# Nanobody substitutions against a Streptomyces DUF4288 protein

The target is a DUF4288 domain-containing protein from Streptomyces.

Target sequence: MPSSEEDVTGAPYIAIVLMESSSDSAEYVPLYQEDIVLIHARDEDAARHAAEQRARRSESSFLNEDGQKITWRLKTIVDVQEAQDTDLTQDADLYSRHFRDYVAYEKFEPLLSGEEL

Starting nanobody, numbered sequentially along the chain: QVQLVESGGGSVQAGGSLRLSCAASGSISSFSAMGWFRQAPGKEREGVAALLVRLKLKYYADSVKGRFTVSLDNAKNTVYLQMNSLKPEDTALYYCAARRSSSFGFPNEDAYTYWGQGTQVTVSA

The predicted pose of the binder on its target:
Amino acid sequence: MPSSEEDVTGAPYIAIVLMESSSDSAEYVPLYQEDIVLIHARDEDAARHAAEQRARRSESSFLNEDGQKITWRLKTIVDVQEAQDTDLTQDADLYSRHFRDYVAYEKFEPLLSGEEL
Amino acid sequence: QVQLVESGGGSVQAGGSLRLSCAASGSISSFSAMGWFRQAPGKEREGVAALLVRLKLKYYADSVKGRFTVSLDNAKNTVYLQMNSLKPEDTALYYCAARRSSSFGFPNEDAYTYWGQGTQVTVSA
Repeated sequence: MPSSEEDVTGAPYIAIVLMESSSDSAEYVPLYQEDIVLIHARDEDAARHAAEQRARRSESSFLNEDGQKITWRLKTIVDVQEAQDTDLTQDADLYSRHFRDYVAYEKFEPLLSGEEL
Repeated sequence: QVQLVESGGGSVQAGGSLRLSCAASGSISSFSAMGWFRQAPGKEREGVAALLVRLKLKYYADSVKGRFTVSLDNAKNTVYLQMNSLKPEDTALYYCAARRSSSFGFPNEDAYTYWGQGTQVTVSA
């Protein structure tokens, strides 16, 4: 049962959330997940807190197909910015970041390098 | 507008096997995860197995370790739950569920927004 009808008041923020998986098994290679989420909140501090709480509610443990116990935890909130545009029925600017080192960016980003996970 | 329809439930003796199917009316590639939940009489609904669609990673509850297998047939737009070595404790109404959210939420049913009607599995001693 989805419970999606909360917090329509407040300003929209984009939070970049990094989740990390781990296991007691020495053979496990951690998988990371970066989420880009929309959070409605009164201000940036409230948005960061709400993003953190949302991420912690998503933490879980379970068995993978190899029988290893996998635990997903919040690693960090990478960034929080107020959304630049709020009308999603039209083209909208949501999030911007800036950097100078393209070579580092290309090596990191699998979609640019062609690397498979 | 996606609909999920379960089938394959029924009655079986302990030690037997059943295969549940979940047919999706829309493309399952639009979901981040699909999974199976169950609810026995007088108990809370619990996660049984899930599959991350793009990564093809599979997850299971402790209670079904080594006995159940989740799988995906992209051509038929269908997710399966193969249940082997069934026990009376597996008796429950089994639901197929799906989510678009990229946050991983197995066994958290609140992460799932699309649900089937359920199919009954009864395991007699």

All structures and binding outcomes here come from computation, and none has been measured.

## 1. F104→V and N108→Y

Together, the CDR3 substitutions F104→V and N108→Y are expected to enhance affinity. F104 lay against target F62, whereas the smaller valine nestles among target M19, S58 and W72 and makes a backbone hydrogen bond to S60. N108 only grazed target R57, but tyrosine spreads over S58, E59 and S60 and hydrogen-bonds to the E59 backbone.

Binder P107 also gains contact with target S60, while binder S103 loses its hydrogen bond to target R54. The loop seems to fit more closely, though neither substitution can be credited alone. This mutant becomes the best design so far.

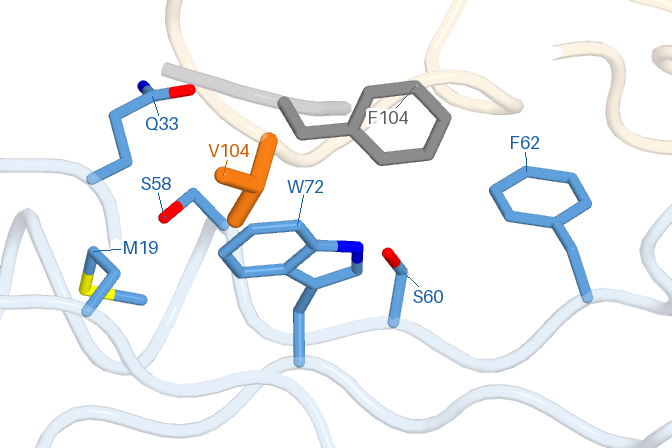
F104→V beside target M19, S58, S60, F62 and W72, with the old side chain gray, the new one orange and target residues blue. Here and below, any dashes link polar atoms that lie close in one sampled model; a bond that most other predictions lack is treated as absent in the text.

## 2. G105→A

G105→A, in CDR3, probably weakens the modelled interaction and is not kept. The glycine backbone hydrogen-bonds to that of target S58. Alanine makes no lasting contact, and binder V104 loses touch with target M19. Glycine can adopt backbone angles that other residues find strained, so even a methyl group may disturb the loop.

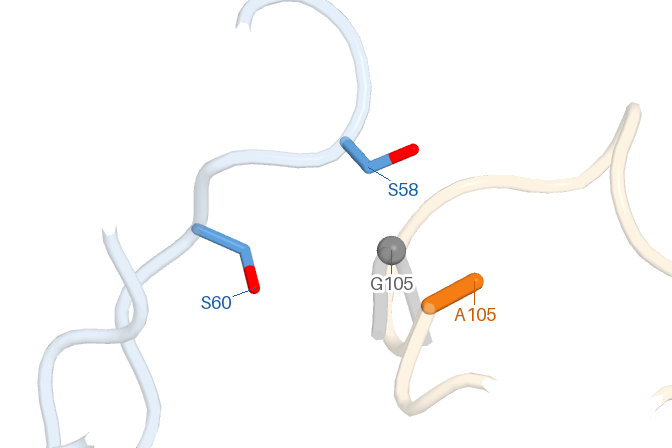
G105→A with target S58 and S60.

## 3. P107→L

With P107→L in CDR3, the modelled interaction gets stronger. Proline touched target S60 and F62, while leucine touches only F62, so the contacts alone do not explain the gain. A flexible hydrophobic side chain may fit the aromatic ring better, or removing proline may relax the backbone. L107 joins V104 and Y108 in the best design so far.

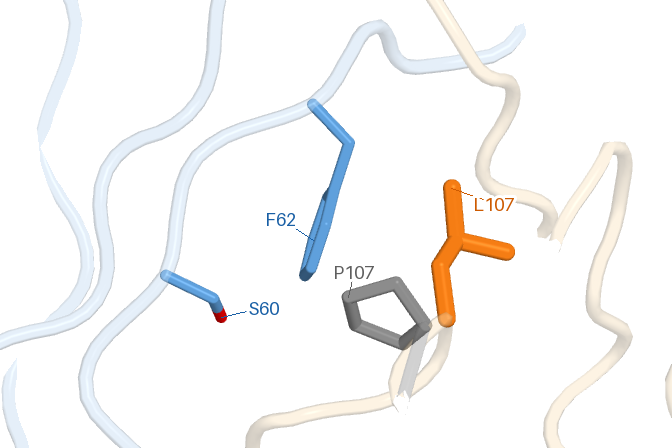
P107→L with target S60 and F62.

## 4. L52→I and S102→G

Pairing L52→I in CDR2 with S102→G in CDR3 is expected to reduce affinity. Neither residue at position 52 has a stable target contact, and glycine retains the backbone hydrogen bond from position 102 to target Q33. Binder L55 gains contact with target L31 and binder V104 with target Q33, but G105 loses its backbone bond to target S58. The cost cannot be assigned to either substitution, and both are dropped.

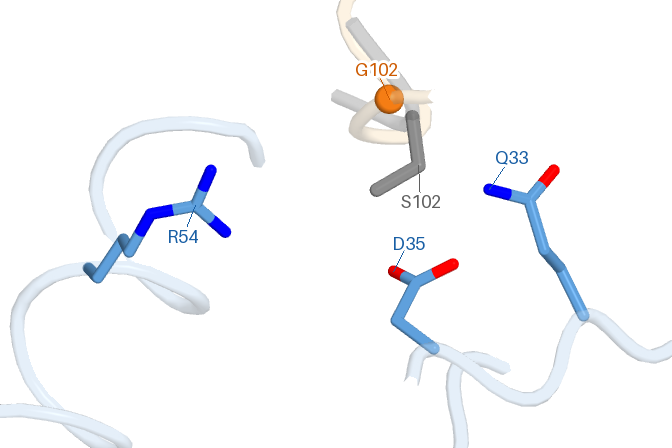
S102→G with target Q33, D35 and R54.

## 5. A33→T

Predicted affinity stays about the same with A33→T in CDR1. Neither alanine nor threonine steadily touches the target. Elsewhere, binder S102 gains a hydrogen bond to target D35 and binder Y108 loses its packing against target S58, changes that may offset each other. A33 stays.

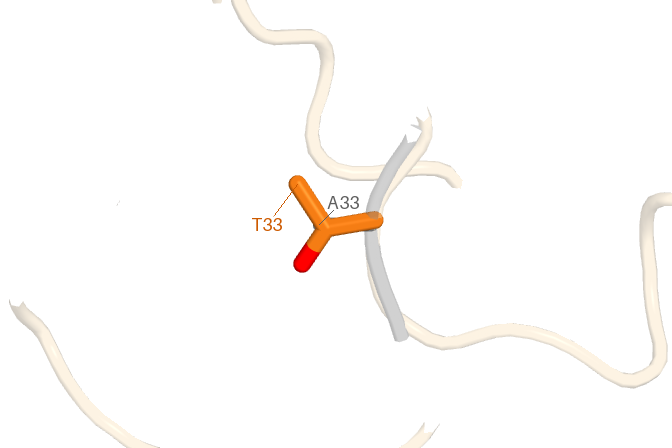
A33→T, with no target residue near enough to be drawn.

## 6. V104→S

The modelled interaction gets weaker with V104→S. Serine keeps the backbone bond to target S60 and the contact with W72, and adds a hydrogen bond to the S58 backbone. However, it gives up valine's packing against target M19 and S58. A polar hydroxyl seems a poor replacement for nonpolar bulk beside methionine and tryptophan, so valine is retained.

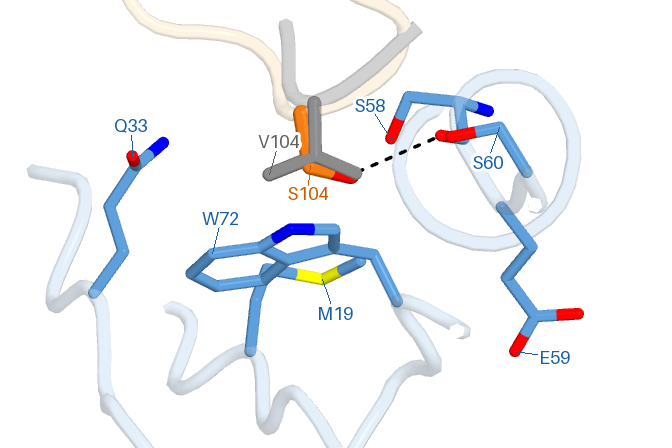
V104→S with target M19, S58, S60 and W72.

## 7. S102→G and S103→D

S102→G and S103→D, neighbors in CDR3, are expected to leave affinity essentially unchanged. The bond from position 102 to target Q33 survives, since it uses the binder's backbone. Aspartate rests against target S58, which S103 only brushed, but binder Y108 loses contact with that same residue. One contact apparently replaces another, and the pair is not adopted.

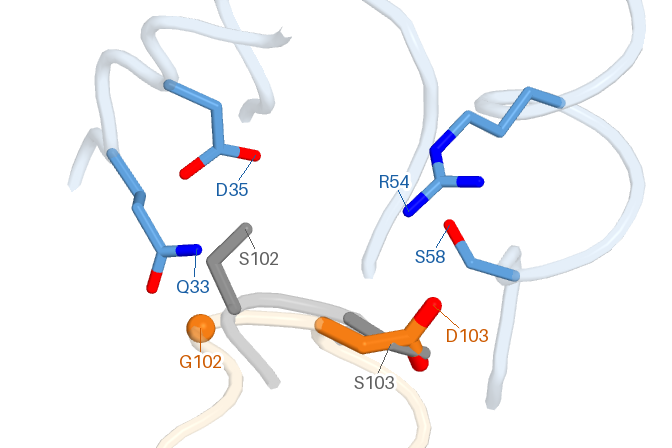
S102→G and S103→D with target Q33, D35, R54 and S58.

## 8. L55→A and S103→D

Combining L55→A in CDR2 with S103→D is expected to reduce affinity. L55 lies against target L117, which alanine scarcely reaches. D103 again takes over contact with target S58 from binder Y108, and binder L57 gains contact with target L31. Since D103 was tolerated in mutant 7, suspicion falls on shortening the leucine, although that is not tested alone. Neither substitution is carried forward.

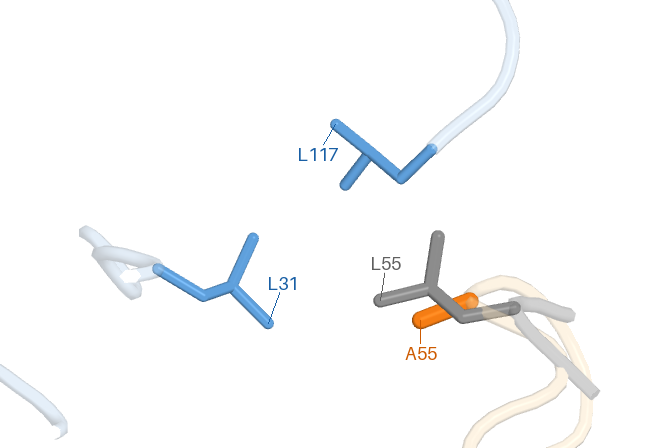
L55→A with target L31 and L117.

## 9. A33→T and S103→D

The modelled interaction holds roughly steady when A33→T accompanies S103→D. T33 still has no stable target contact, and D103 once more gains target S58 as binder Y108 loses it. This supports the view that the aspartate neither helps nor harms much. The best design so far is unchanged.

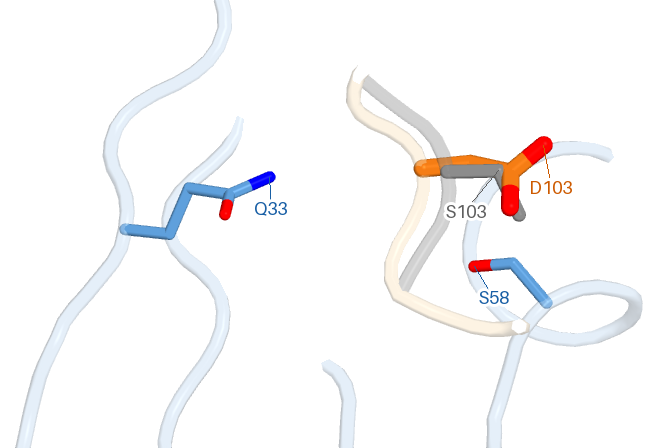
S103→D with target Q33 and S58.

## 10. G105→T

G105→T makes the modelled interaction weaker. Threonine presses against target S58 but lacks glycine's backbone hydrogen bond to it. Binder Y108 also loses both its packing on target S58 and its bond to the E59 backbone. Taken with the alanine mutant, this suggests that a side chain here upsets the seating of nearby loop residues. Glycine remains.

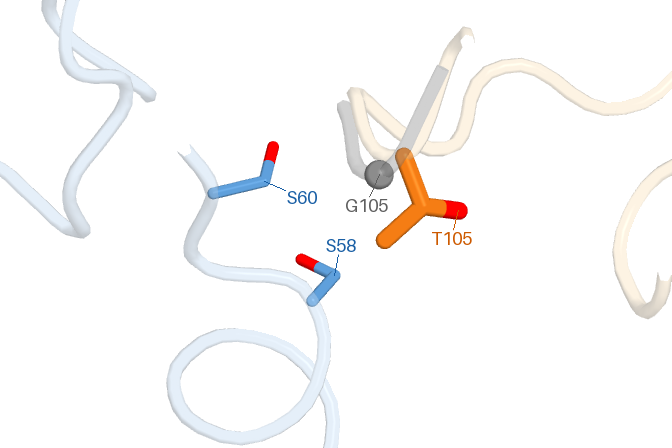
G105→T with target S58 and S60.

## 11. Y59→L

Little change in affinity is expected from Y59→L in CDR2. Tyrosine contacts target F62, N64 and I70 and hydrogen-bonds to W72. Leucine keeps only F62, and binder L107 loses its own contact with that ring. The contacts do not explain why these losses are tolerated, but they show that a well-connected residue need not be indispensable. Y59 stays.

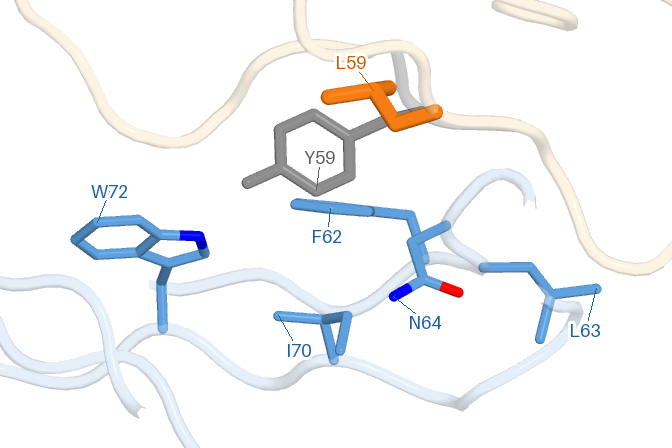
Y59→L with target F62, N64, I70 and W72.

## 12. S103→L

S103→L has no clear effect on predicted affinity. Leucine reaches target R54 and S58 in the helix, where serine barely met S58, while binder K58 loses contact with target E65. As with aspartate, extra contact at position 103 brings no net benefit, and serine is kept.

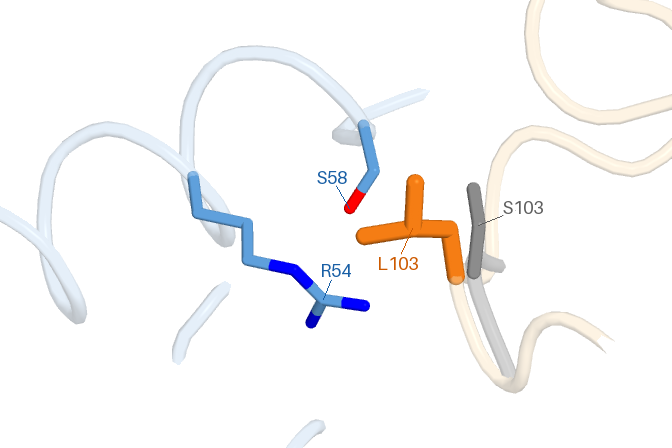
S103→L with target R54 and S58.

## 13. L57→V and S102→G

With L57→V in CDR2 and S102→G, the modelled interaction is about as strong as before. Both residues at position 57 only skim target L31, and G102 keeps the backbone bond to target Q33.

The other changes repeat those of mutant 4: binder L55 gains target L31, binder V104 gains target Q33, and G105 loses its bond to target S58. Losing that bond is therefore not always costly, and L52→I becomes the likelier cause of the earlier decline. This pair is not retained.

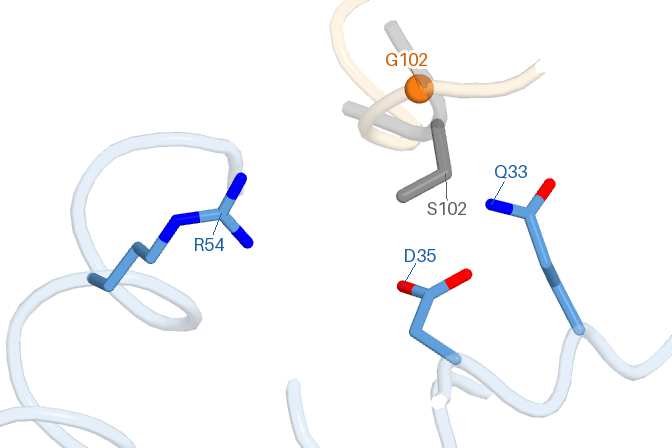
S102→G with target Q33, D35 and R54.

## 14. R54→L

Replacing the binder's CDR2 arginine, R54→L, is expected to make little difference to affinity. Arginine only grazes target L111, and leucine makes no lasting contact. A hydrophobic side chain presumably offers little if it cannot reach a partner, and arginine stays.

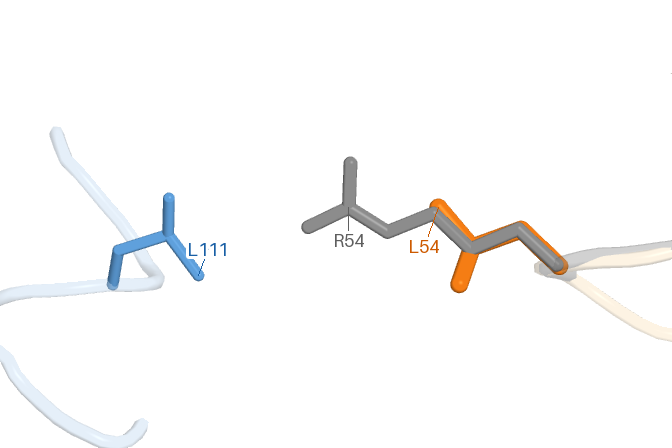
Binder R54→L with target L111.

## 15. S102→A

Predicted affinity is similar after S102→A. Alanine preserves the backbone hydrogen bond to target Q33, so the serine hydroxyl appears dispensable. With nothing gained, the substitution is set aside.

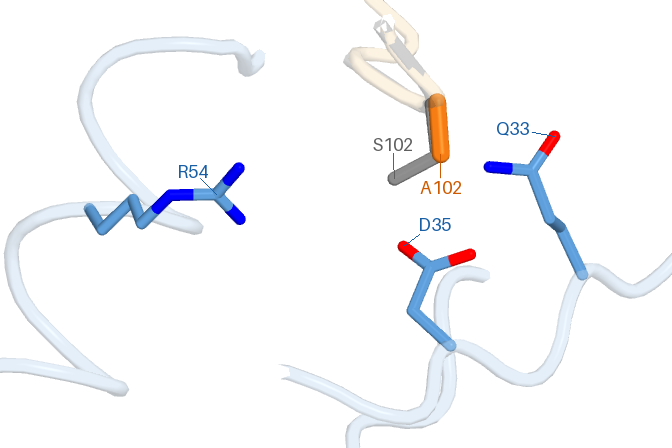
S102→A with target Q33, D35 and R54.

## 16. L55→E

L55→E leaves the modelled interaction about level. Glutamate, like alanine, makes only glancing contact with target L117. Loss of this leucine pairing is thus not enough to explain mutant 8, whose decline may reflect alanine's small size or its combination with D103. L55 is kept.

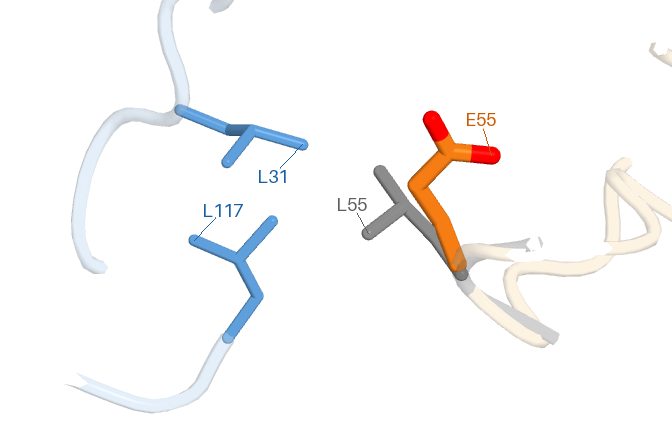
L55→E with target L31 and L117.

## 17. S102→I

No appreciable change in affinity is expected for S102→I. Isoleucine keeps the backbone bond to target Q33 and adds contact with D35, a charged residue that probably offers little to a nonpolar side chain. It is not adopted.

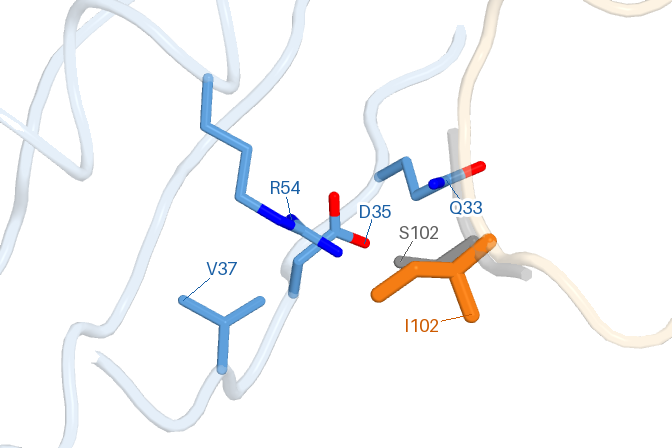
S102→I with target Q33, D35, V37 and R54.

## What the predictions favor

The best design overall is mutant 3, carrying F104→V, P107→L and N108→Y. It is expected to bind far more strongly than the starting nanobody, and its interface is modelled with confidence.

Final sequence: QVQLVESGGGSVQAGGSLRLSCAASGSISSFSAMGWFRQAPGKEREGVAALLVRLKLKYYADSVKGRFTVSLDNAKNTVYLQMNSLKPEDTALYYCAARRSSSVGFLYEDAYTYWGQGTQVTVSA

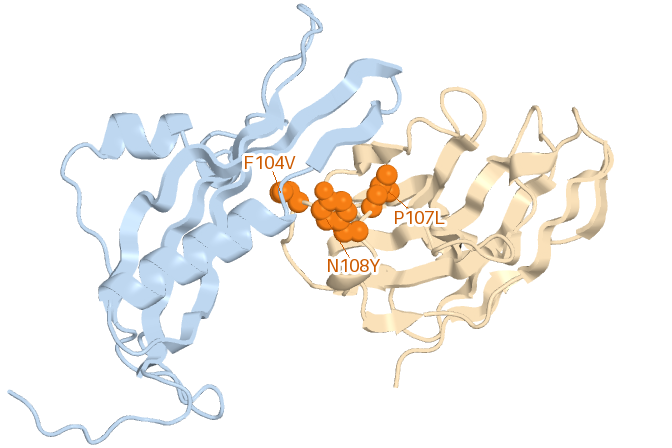
The final complex, with the target pale blue, the binder pale orange and the side chains that differ from the start as orange spheres.

The predictions favor a CDR3 fitted closely to the target's S58–F62 stretch and nearby W72. They prefer a compact hydrophobic residue at binder position 104, facing target M19 and W72, followed by glycine at 105. Binder F106 lies on target W72, and leucine is preferred to proline at 107, against target F62. Tyrosine at 108 covers target S58 and S60 and bonds to the E59 backbone, though its benefit is seen only together with V104.

Binder Y60 pairs backbones with target L63, flanked by binder K58 on target E65 and binder K65 on target L63. These three positions are never varied, so their side-chain needs remain open. Binder position 59 accepts tyrosine or leucine, while 102 and 103 tolerate varied side chains without predicted gain.

The changes to avoid are serine at 104, threonine or probably alanine at 105, and the pairs L52→I with S102→G and L55→A with S103→D.